# Design review: a minibinder against the abasic site processing protein

The target was the abasic site processing protein from Actinomycetes.

Target sequence: MCGRYVIARATGDLVPLLEAEPGLTYRERISWNVAITSEVPILLERVDDDAEIHRELHTARWGLLPVWAKDRTFSNRAFNARSETVTQKPTFRSAVRARRCAVLADAYYEWTGPKGAKQPYAVRPADHGLITFAGLYEWWKDPETAQWVLSCTILTGPSPETGQGDTLDELAQLHDRIPLAMSPETAQHWLSSGRLSADEAEALVERIRAESFGVVADWEVYPVDRAVGSVRSEGPQLMEPITPPGTSGSLPQL

Starting binder: MEEAFKKILKELGISEDHPNYKTALAMVDMIYFIQFKNKENGLERLLAYAEKNRDYILSEINQ

Predicted starting complex, target first:
Amino acid sequence: MCGRYVIARATGDLVPLLEAEPGLTYRERISWNVAITSEVPILLERVDDDAEIHRELHTARWGLLPVWAKDRTFSNRAFNARSETVTQKPTFRSAVRARRCAVLADAYYEWTGPKGAKQPYAVRPADHGLITFAGLYEWWKDPETAQWVLSCTILTGPSPETGQGDTLDELAQLHDRIPLAMSPETAQHWLSSGRLSADEAEALVERIRAESFGVVADWEVYPVDRAVGSVRSEGPQLMEPITPPGTSGSLPQL
Amino acid sequence: MEEAFKKILKELGISEDHPNYKTALAMVDMIYFIQFKNKENGLERLLAYAEKNRDYILSEINQ
């Protein structure tokens, strides 16, 4: 599932773009190969005791840790949240009502192909704009160390049906799930700090899912070097387009 | 600090025998950490917040 992505934005670019302030625990994260359980930048709204709203950048562990989780390994089961069930699943239902965020990205990777020969593809806006994925967050107190850990998850939905044209057909062929990217308008509703009823949360999740194909319709999908498969690989070259091995006849694009 | 959170749960009518008492305690601890830890009279403010949001807290622990 969607378990690898890119965030390569400096703080000086994110702050004005998002009209947000760095939270106390925020630290810059730049990587072309972000894996689950690593720390990632998120955008959230916090309401203070004077009812003032603060848009804040934070650094969160990718892989949600609900308050009842026994240890950090729970993240391995909760780095994505299926939007079809997110309002009912014990792992996510509290957060979807009260602790919504945007997970920030430049692109994501997805693999397709036969076993042992899977080819990675990068997926991103054609204009190289910032992605805001619909996400959830939790603050979890580690029972062994008493440290507070901020964690997040990314909502997913079904990929488009075939026959929609262009990028939507490419996404349909790539994988049966997509991470749910938001328009700027829908992100404002999603980030709103107000607590939702279960019905209100379901309606907002449905809106995000219903709009997601329109959001990604002008994105691009292209093959990248298999080096990105190793979580130890790093650097901007990982996003460079390639000609997949075994394709006929093309001259190098250098 | 745990004793203060237990007192708050008692004020909300949440018994230590409640099957989800640990979750309730973790929830109050989390709210304090996020919103009130560095505020003057933070525990008093936490109690006021918890009373105002009692139905929300109860709905979460009764799930």

The structures and binding effects described here, however plausible, were computed rather than measured.

## 1. D29W

D29W replaced the binder's Asp29, on helix 2, which formed a salt bridge with target Lys141 and lay against target Trp148. The predicted effect on binding was unfavorable, and the starting binder remained the working design. The mutant could not be placed reliably on the target, but losing the charge pair was a plausible cause.

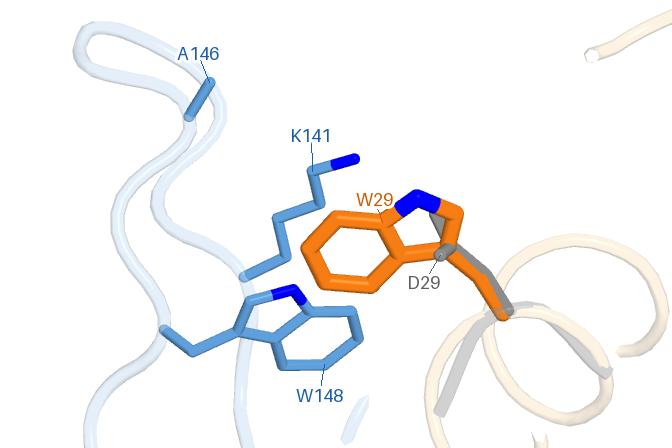
D29W overlaid on the earlier pose near target Lys141, Ala146 and Trp148, with the old side chain gray, the new one orange and target residues blue. Only one of the repeated predictions is pictured each time, with dashes for its possible hydrogen bonds; the text counts only contacts that most of the models share.

## 2. I34Y/E60K

I34Y/E60K changed Ile34 on helix 2, which touched target Trp139, and Glu60 on helix 3, which hydrogen-bonded to target Ser94 and paired with target Arg97. Following these mutations, the binder was expected to bind less tightly, and neither was kept. No dependable pose emerged. Crowding by tyrosine or repulsion between lysine and Arg97 could each have been responsible.

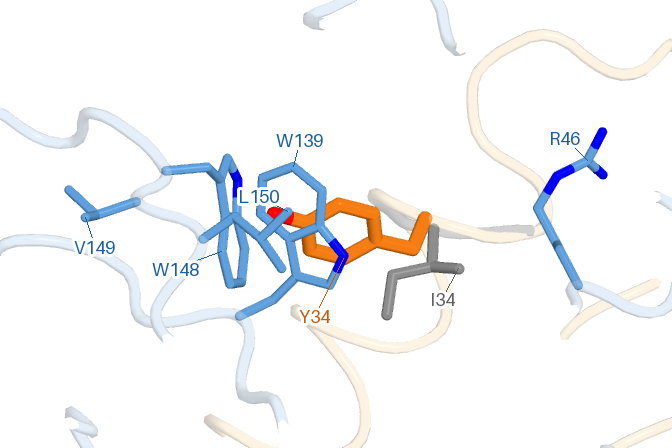
I34Y overlaid on the earlier pose near target Arg46, Trp139 and Trp148.

## 3. Y49I/Y56N

Y49I/Y56N removed two helix 3 tyrosines: Tyr49 grazed target Arg195, and Tyr56 rested against it. The computed verdict was inconsequential, so the working design stood. Ile49 met target Asp49, Asn56 made no lasting contact, and binder Gln35 gained a hydrogen bond to the backbone of target Val47. Gains and losses may have cancelled.

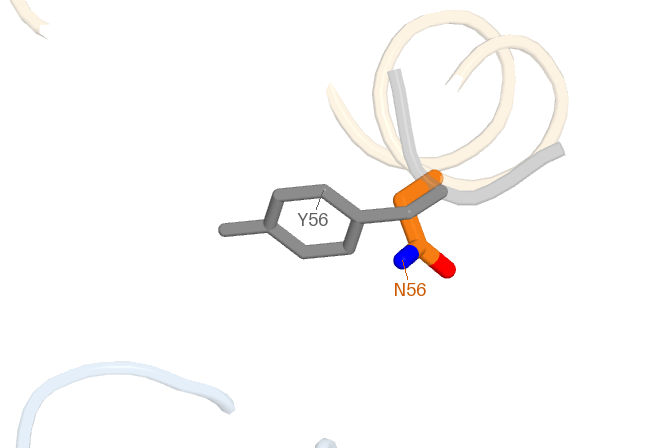
Y56N with the old binder overlaid on the new pose and no target residue near enough to draw.

## 4. A26Y

A26Y enlarged Ala26 on helix 2, which scarcely reached target Val67 and Trp148. It was predicted to be a large improvement and entered the working design. Tyr26 packed against target Val67, Lys141 and Trp148 and hydrogen-bonded to the backbone of Trp139 and Lys141. The ring probably filled vacant space while its hydroxyl anchored it. Elsewhere, binder Tyr49 settled against target Asp49, and binder Glu60 lost its hydrogen bond to target Ser94.

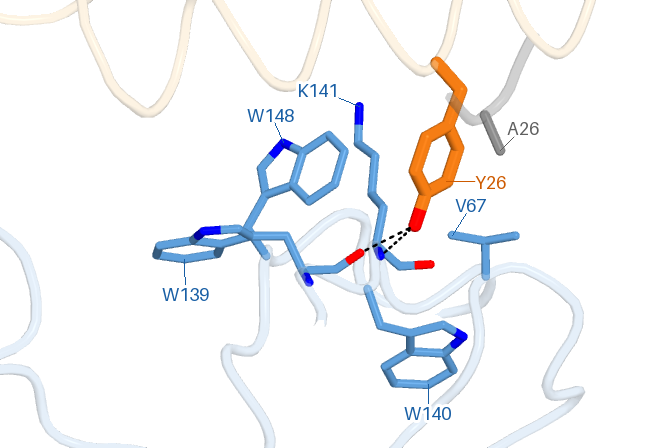
A26Y among target Val67, Trp139, Trp140, Lys141 and Trp148.

## 5. F33E

F33E put an acid in place of Phe33, whose ring on helix 2 contacted target Leu24, Trp139 and Trp148. Against the target, the mutant was predicted to perform worse than the working design and was dropped. Glu33 retained only Trp148, and a carboxylate probably suited this hydrophobic patch poorly. Binder Gln35 gained packing against target Arg46, while binder Asp29 lost its packing against target Lys141.

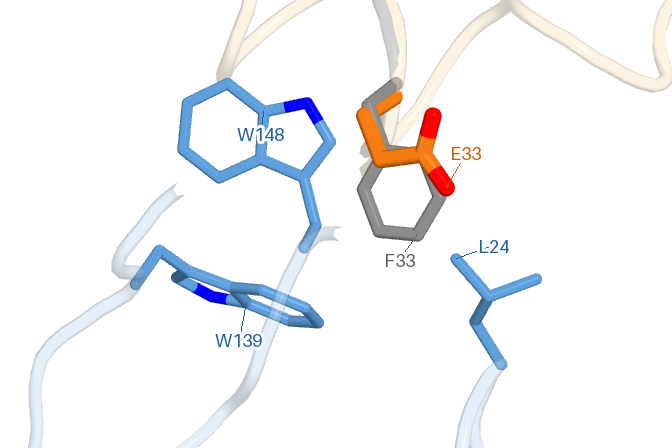
F33E beside target Leu24, Trp139 and Trp148.

## 6. S59D/Q63D

S59D/Q63D altered Ser59 on helix 3, which had no stable partner, and Gln63 in the terminal loop, which only brushed target Arg195. The predicted effect on binding was favorable, and both mutations were carried forward. Asp59 made a backbone hydrogen bond to Arg195, and Asp63 formed salt bridges with target Arg97 and Arg195. Binder Glu60 also paired with target Arg99, and binder Gln35 packed against target Arg46. Added negative charge probably complemented the arginine cluster, though neither mutation could be credited alone.

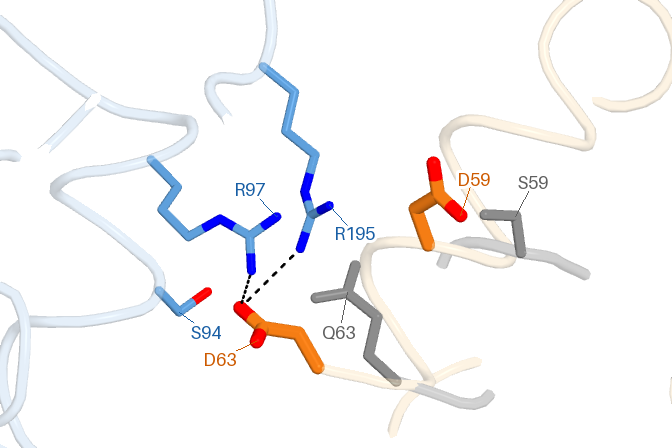
S59D/Q63D with target Ser94, Arg97 and Arg195.

## 7. F33V

F33V substituted a small, branched side chain for the binder ring lying against target Leu24, Trp139 and Trp148. Following this mutation, the binder was expected to bind far less tightly, so Phe33 stayed. Val33 reached only Trp148, suggesting that hydrophobicity was insufficient without the size to span the patch.

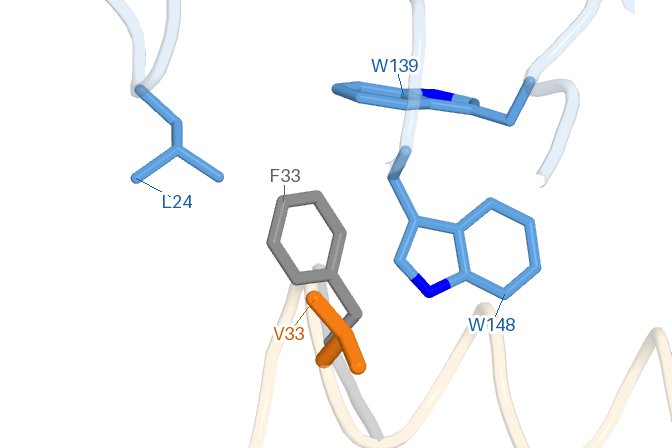
F33V beside target Leu24, Trp139 and Trp148.

## 8. F33A

F33A cut the same side chain, which spanned target Leu24, Trp139 and Trp148, down to a methyl group. The computed verdict was strongly detrimental, and the mutant was set aside. Ala33 touched only Trp148, and binder Gln35 lost its hydrogen bond to the backbone of target Val47. As with glutamate and valine, the missing ring was the likely cause.

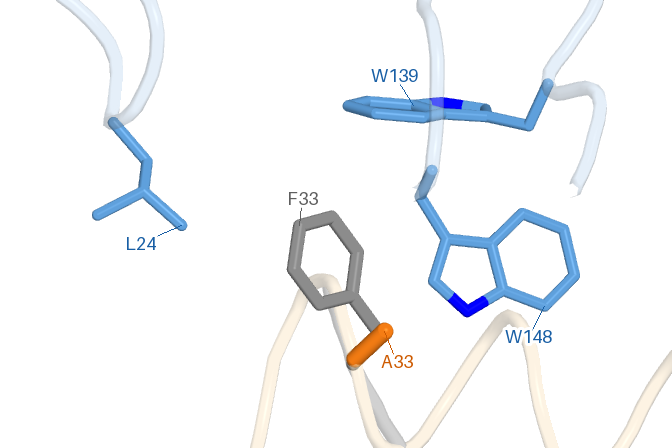
F33A beside target Leu24, Trp139 and Trp148.

## 9. Y26A

Y26A reverted the binder's Tyr26, which sat against target Val67, Lys141 and Trp148 and bonded to the target backbone. It was predicted to be a setback and was not adopted. Ala26 only skimmed Val67 and Trp148, and binder Gln35 let go of target Arg46 and Val47. New contacts, including salt bridges from binder Lys39 to target Asp49 and binder Asp59 to target Arg97, apparently could not replace the tyrosine anchor.

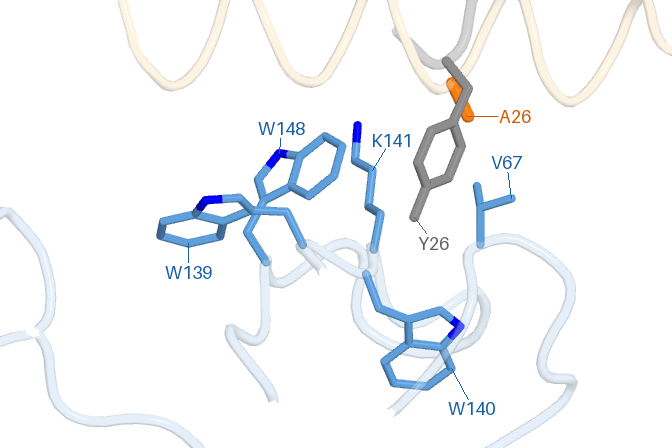
Y26A among target Val67, Trp139, Trp140, Lys141 and Trp148.

## 10. E60W

E60W replaced Glu60 on helix 3, by then paired with target Arg99 and Arg195. The mutant was predicted to perform worse than the working design, which kept its glutamate. Trp60 made only glancing contact with those arginines, and binder Asp59 lost its backbone hydrogen bond to Arg195. Charge seemed to serve this position better than aromatic bulk.

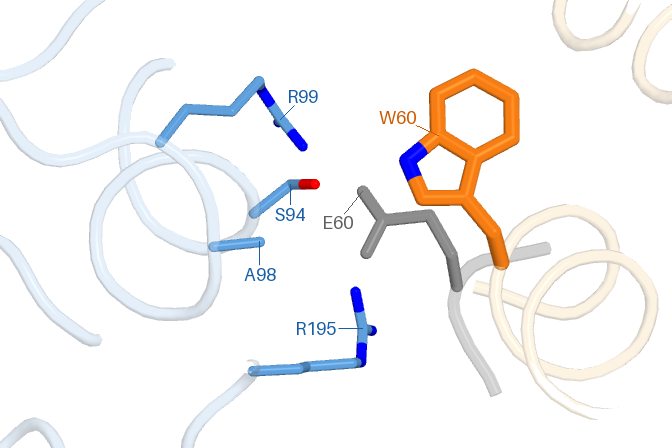
E60W with target Ser94, Ala98, Arg99 and Arg195.

## 11. Y26V

Y26V removed the binder ring that met target Val67, Lys141 and Trp148, along with its hydrogen-bonding hydroxyl. The predicted effect on binding was strongly unfavorable, and Tyr26 was retained. Val26 still touched Val67 and Trp148 but had no hydroxyl for the target backbone, a likely part of the cost. Binder Gln35 again lost its contacts, while binder Lys39 and Asp59 gained salt bridges. The contacts did not explain why valine fared worse than alanine.

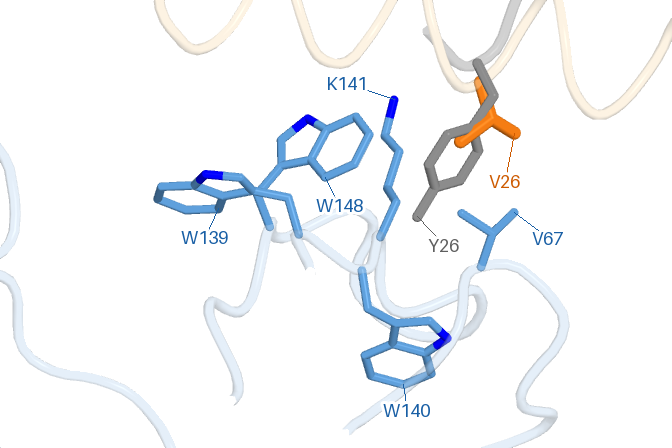
Y26V among target Val67, Trp139, Trp140, Lys141 and Trp148.

## 12. R45F/Y56F

R45F/Y56F changed two helix 3 residues: Arg45, salt-bridged to target Asp49, and Tyr56, which leaned on target Arg195. Following these mutations, much weaker binding was expected, and both were discarded. Phe45 hardly reached Asp49, and Phe56 held no consistent contact. Binder Lys39 paired with Asp49, but binder Gln35 lost target Arg46 and Val47. Losing Arg45's charge was a plausible cause, although the two mutations were not separated.

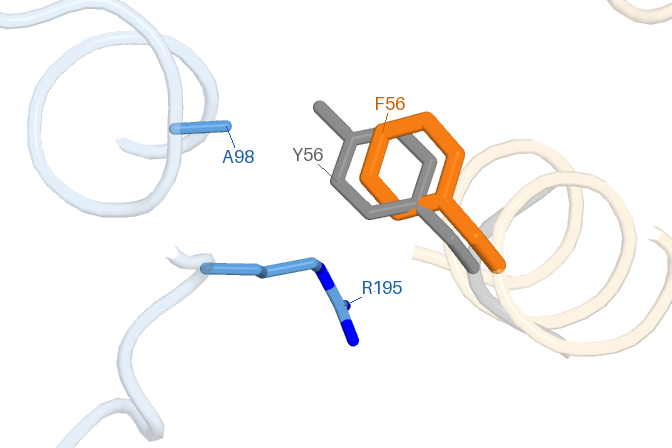
Y56F near target Ala98 and Arg195.

## 13. Y56D

Y56D placed an acid where the binder's Tyr56 rested against target Arg195. The computed verdict was beneficial, and the mutant became the working design. Asp56 itself only grazed Arg195, but binder Asp59 exchanged its backbone hydrogen bond for salt bridges with target Arg97 and Arg195. The gain may have come from this rearrangement and from more negative charge near the arginines.

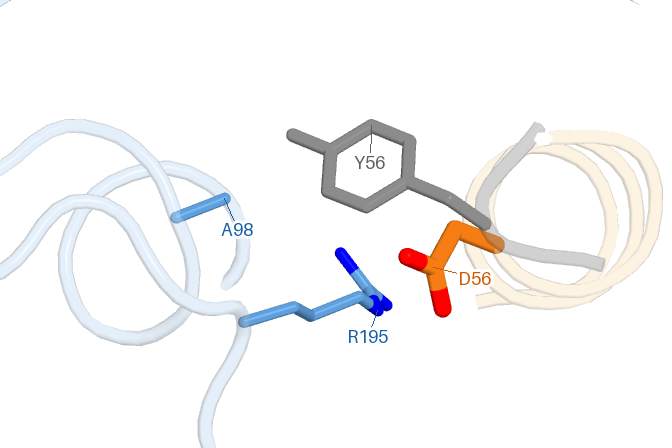
Y56D near target Ala98 and Arg195.

## 14. Y26A/D59S

Y26A/D59S reverted binder Tyr26, bonded to the backbone of target Trp139 and Lys141, and binder Asp59, paired with target Arg97 and Arg195. The combination was predicted to be a setback and was not kept. Ala26 made little contact, while Ser59 packed against and hydrogen-bonded to Arg195. Binder Gln35 lost part of its hold, and binder Lys39 paired with target Asp49. Since Y26A had been unfavorable alone, the share due to D59S was unclear.

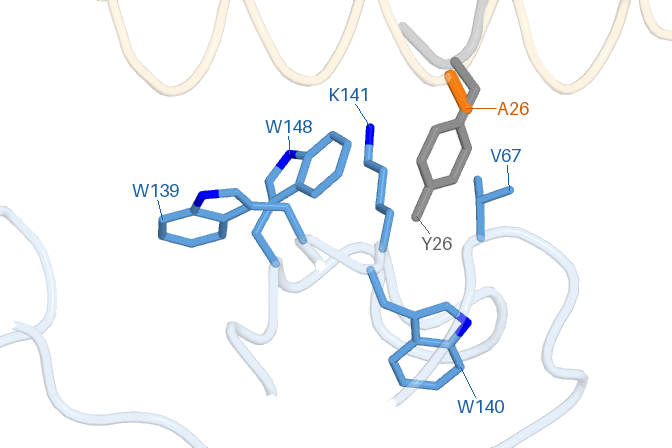
Y26A with target Val67, Trp139, Trp140, Lys141 and Trp148.

## 15. Q35N

Q35N shortened Gln35 on helix 2, which packed against target Arg46 and hydrogen-bonded to both it and the backbone of target Val47. The mutant was predicted to perform far worse than the working design and was rejected. Asn35 kept only the hydrogen bond to Arg46. With one methylene fewer, the amide probably could not reach Val47.

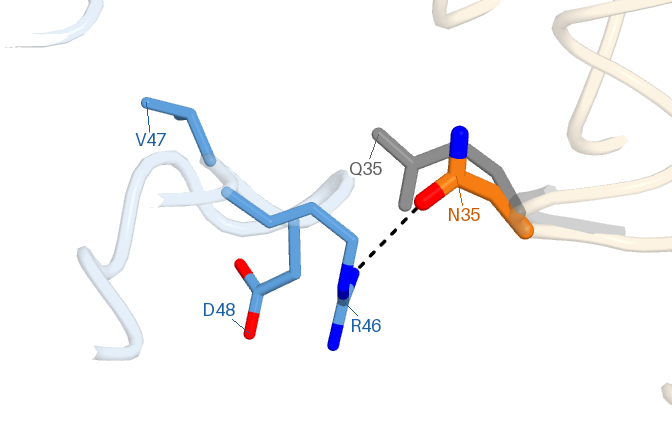
Q35N beside target Arg46, Val47 and Asp48.

## 16. I34V

I34V trimmed one carbon from the binder's Ile34, which lay against target Trp139. The predicted effect on binding was unfavorable, so isoleucine stayed. Val34 still touched Trp139, and the contacts did not explain the result, though looser packing was possible.

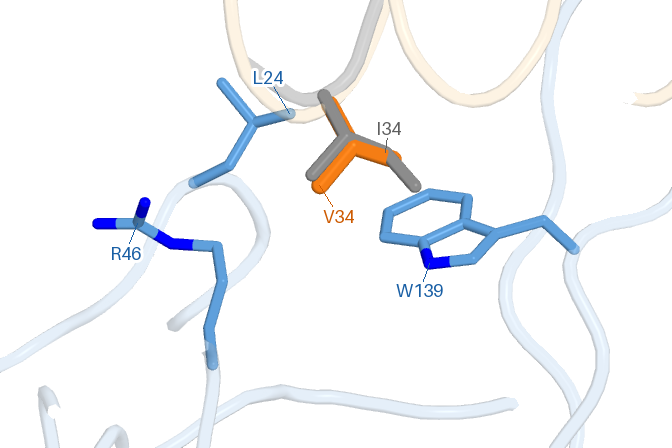
I34V near target Leu24, Arg46 and Trp139.

## 17. F33A

F33A, now in a binder carrying Asp56, again removed the ring that contacted target Leu24, Trp139 and Trp148. Following this mutation, the binder was expected to bind far less tightly, and the working design stood. Ala33 once more kept only Trp148. The extra charge on helix 3 apparently could not compensate for lost hydrophobic packing.

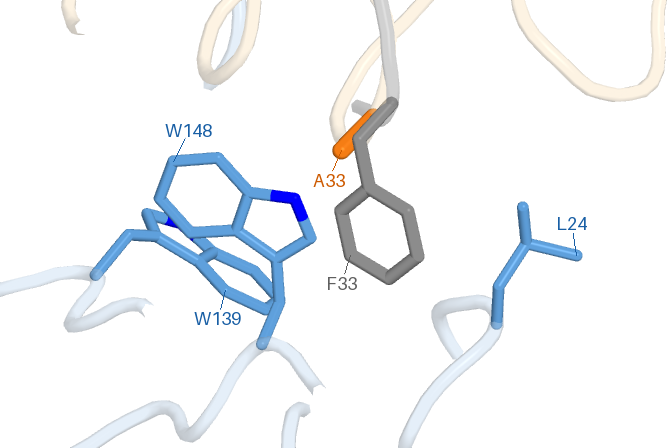
F33A with target Leu24, Trp139 and Trp148.

## The resulting design

The best design overall was mutant 13, carrying A26Y/Y56D/S59D/Q63D. It was predicted to bind far better than the starting binder, with a confidently modelled interface.

Final sequence: MEEAFKKILKELGISEDHPNYKTALYMVDMIYFIQFKNKENGLERLLAYAEKNRDDILDEIND

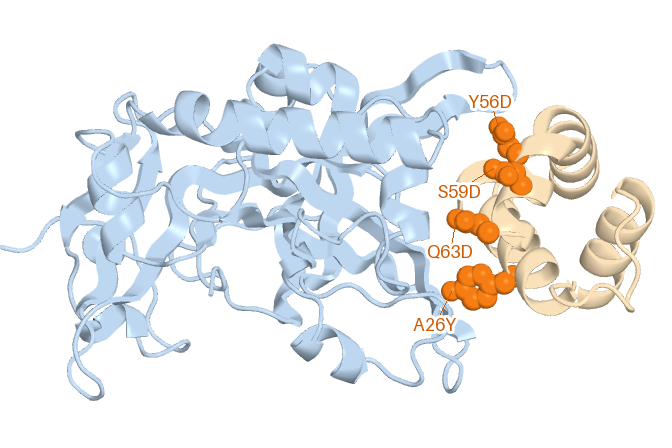
The final complex, with the target pale blue, the binder pale orange and the side chains that differ from the start as orange spheres.

## What the target wants from a binder

On binder helix 2, the predictions favored large side chains against target Trp139 and Trp148: tyrosine at 26 for packing and backbone hydrogen bonds, phenylalanine at 33 to reach target Leu24 as well, and isoleucine at 34. Binder Met30 shared this patch but was never varied. Alongside them, the predictions favored aspartate at 29 for target Lys141 and the full length of glutamine at 35 for target Arg46 and Val47.

On helix 3 and the tail, they favored acids at 56, 59, 60 and 63, near target Arg97, Arg99 and Arg195, although 59 and 63 were never tested singly. Binder Arg45 opposite target Asp49 also seemed worth keeping, on the evidence of a double mutant.

The predictions argued against shrinking binder positions 26, 33, 34 or 35, putting an acid at 33, or trading the acids at 29 and 60 for aromatic bulk.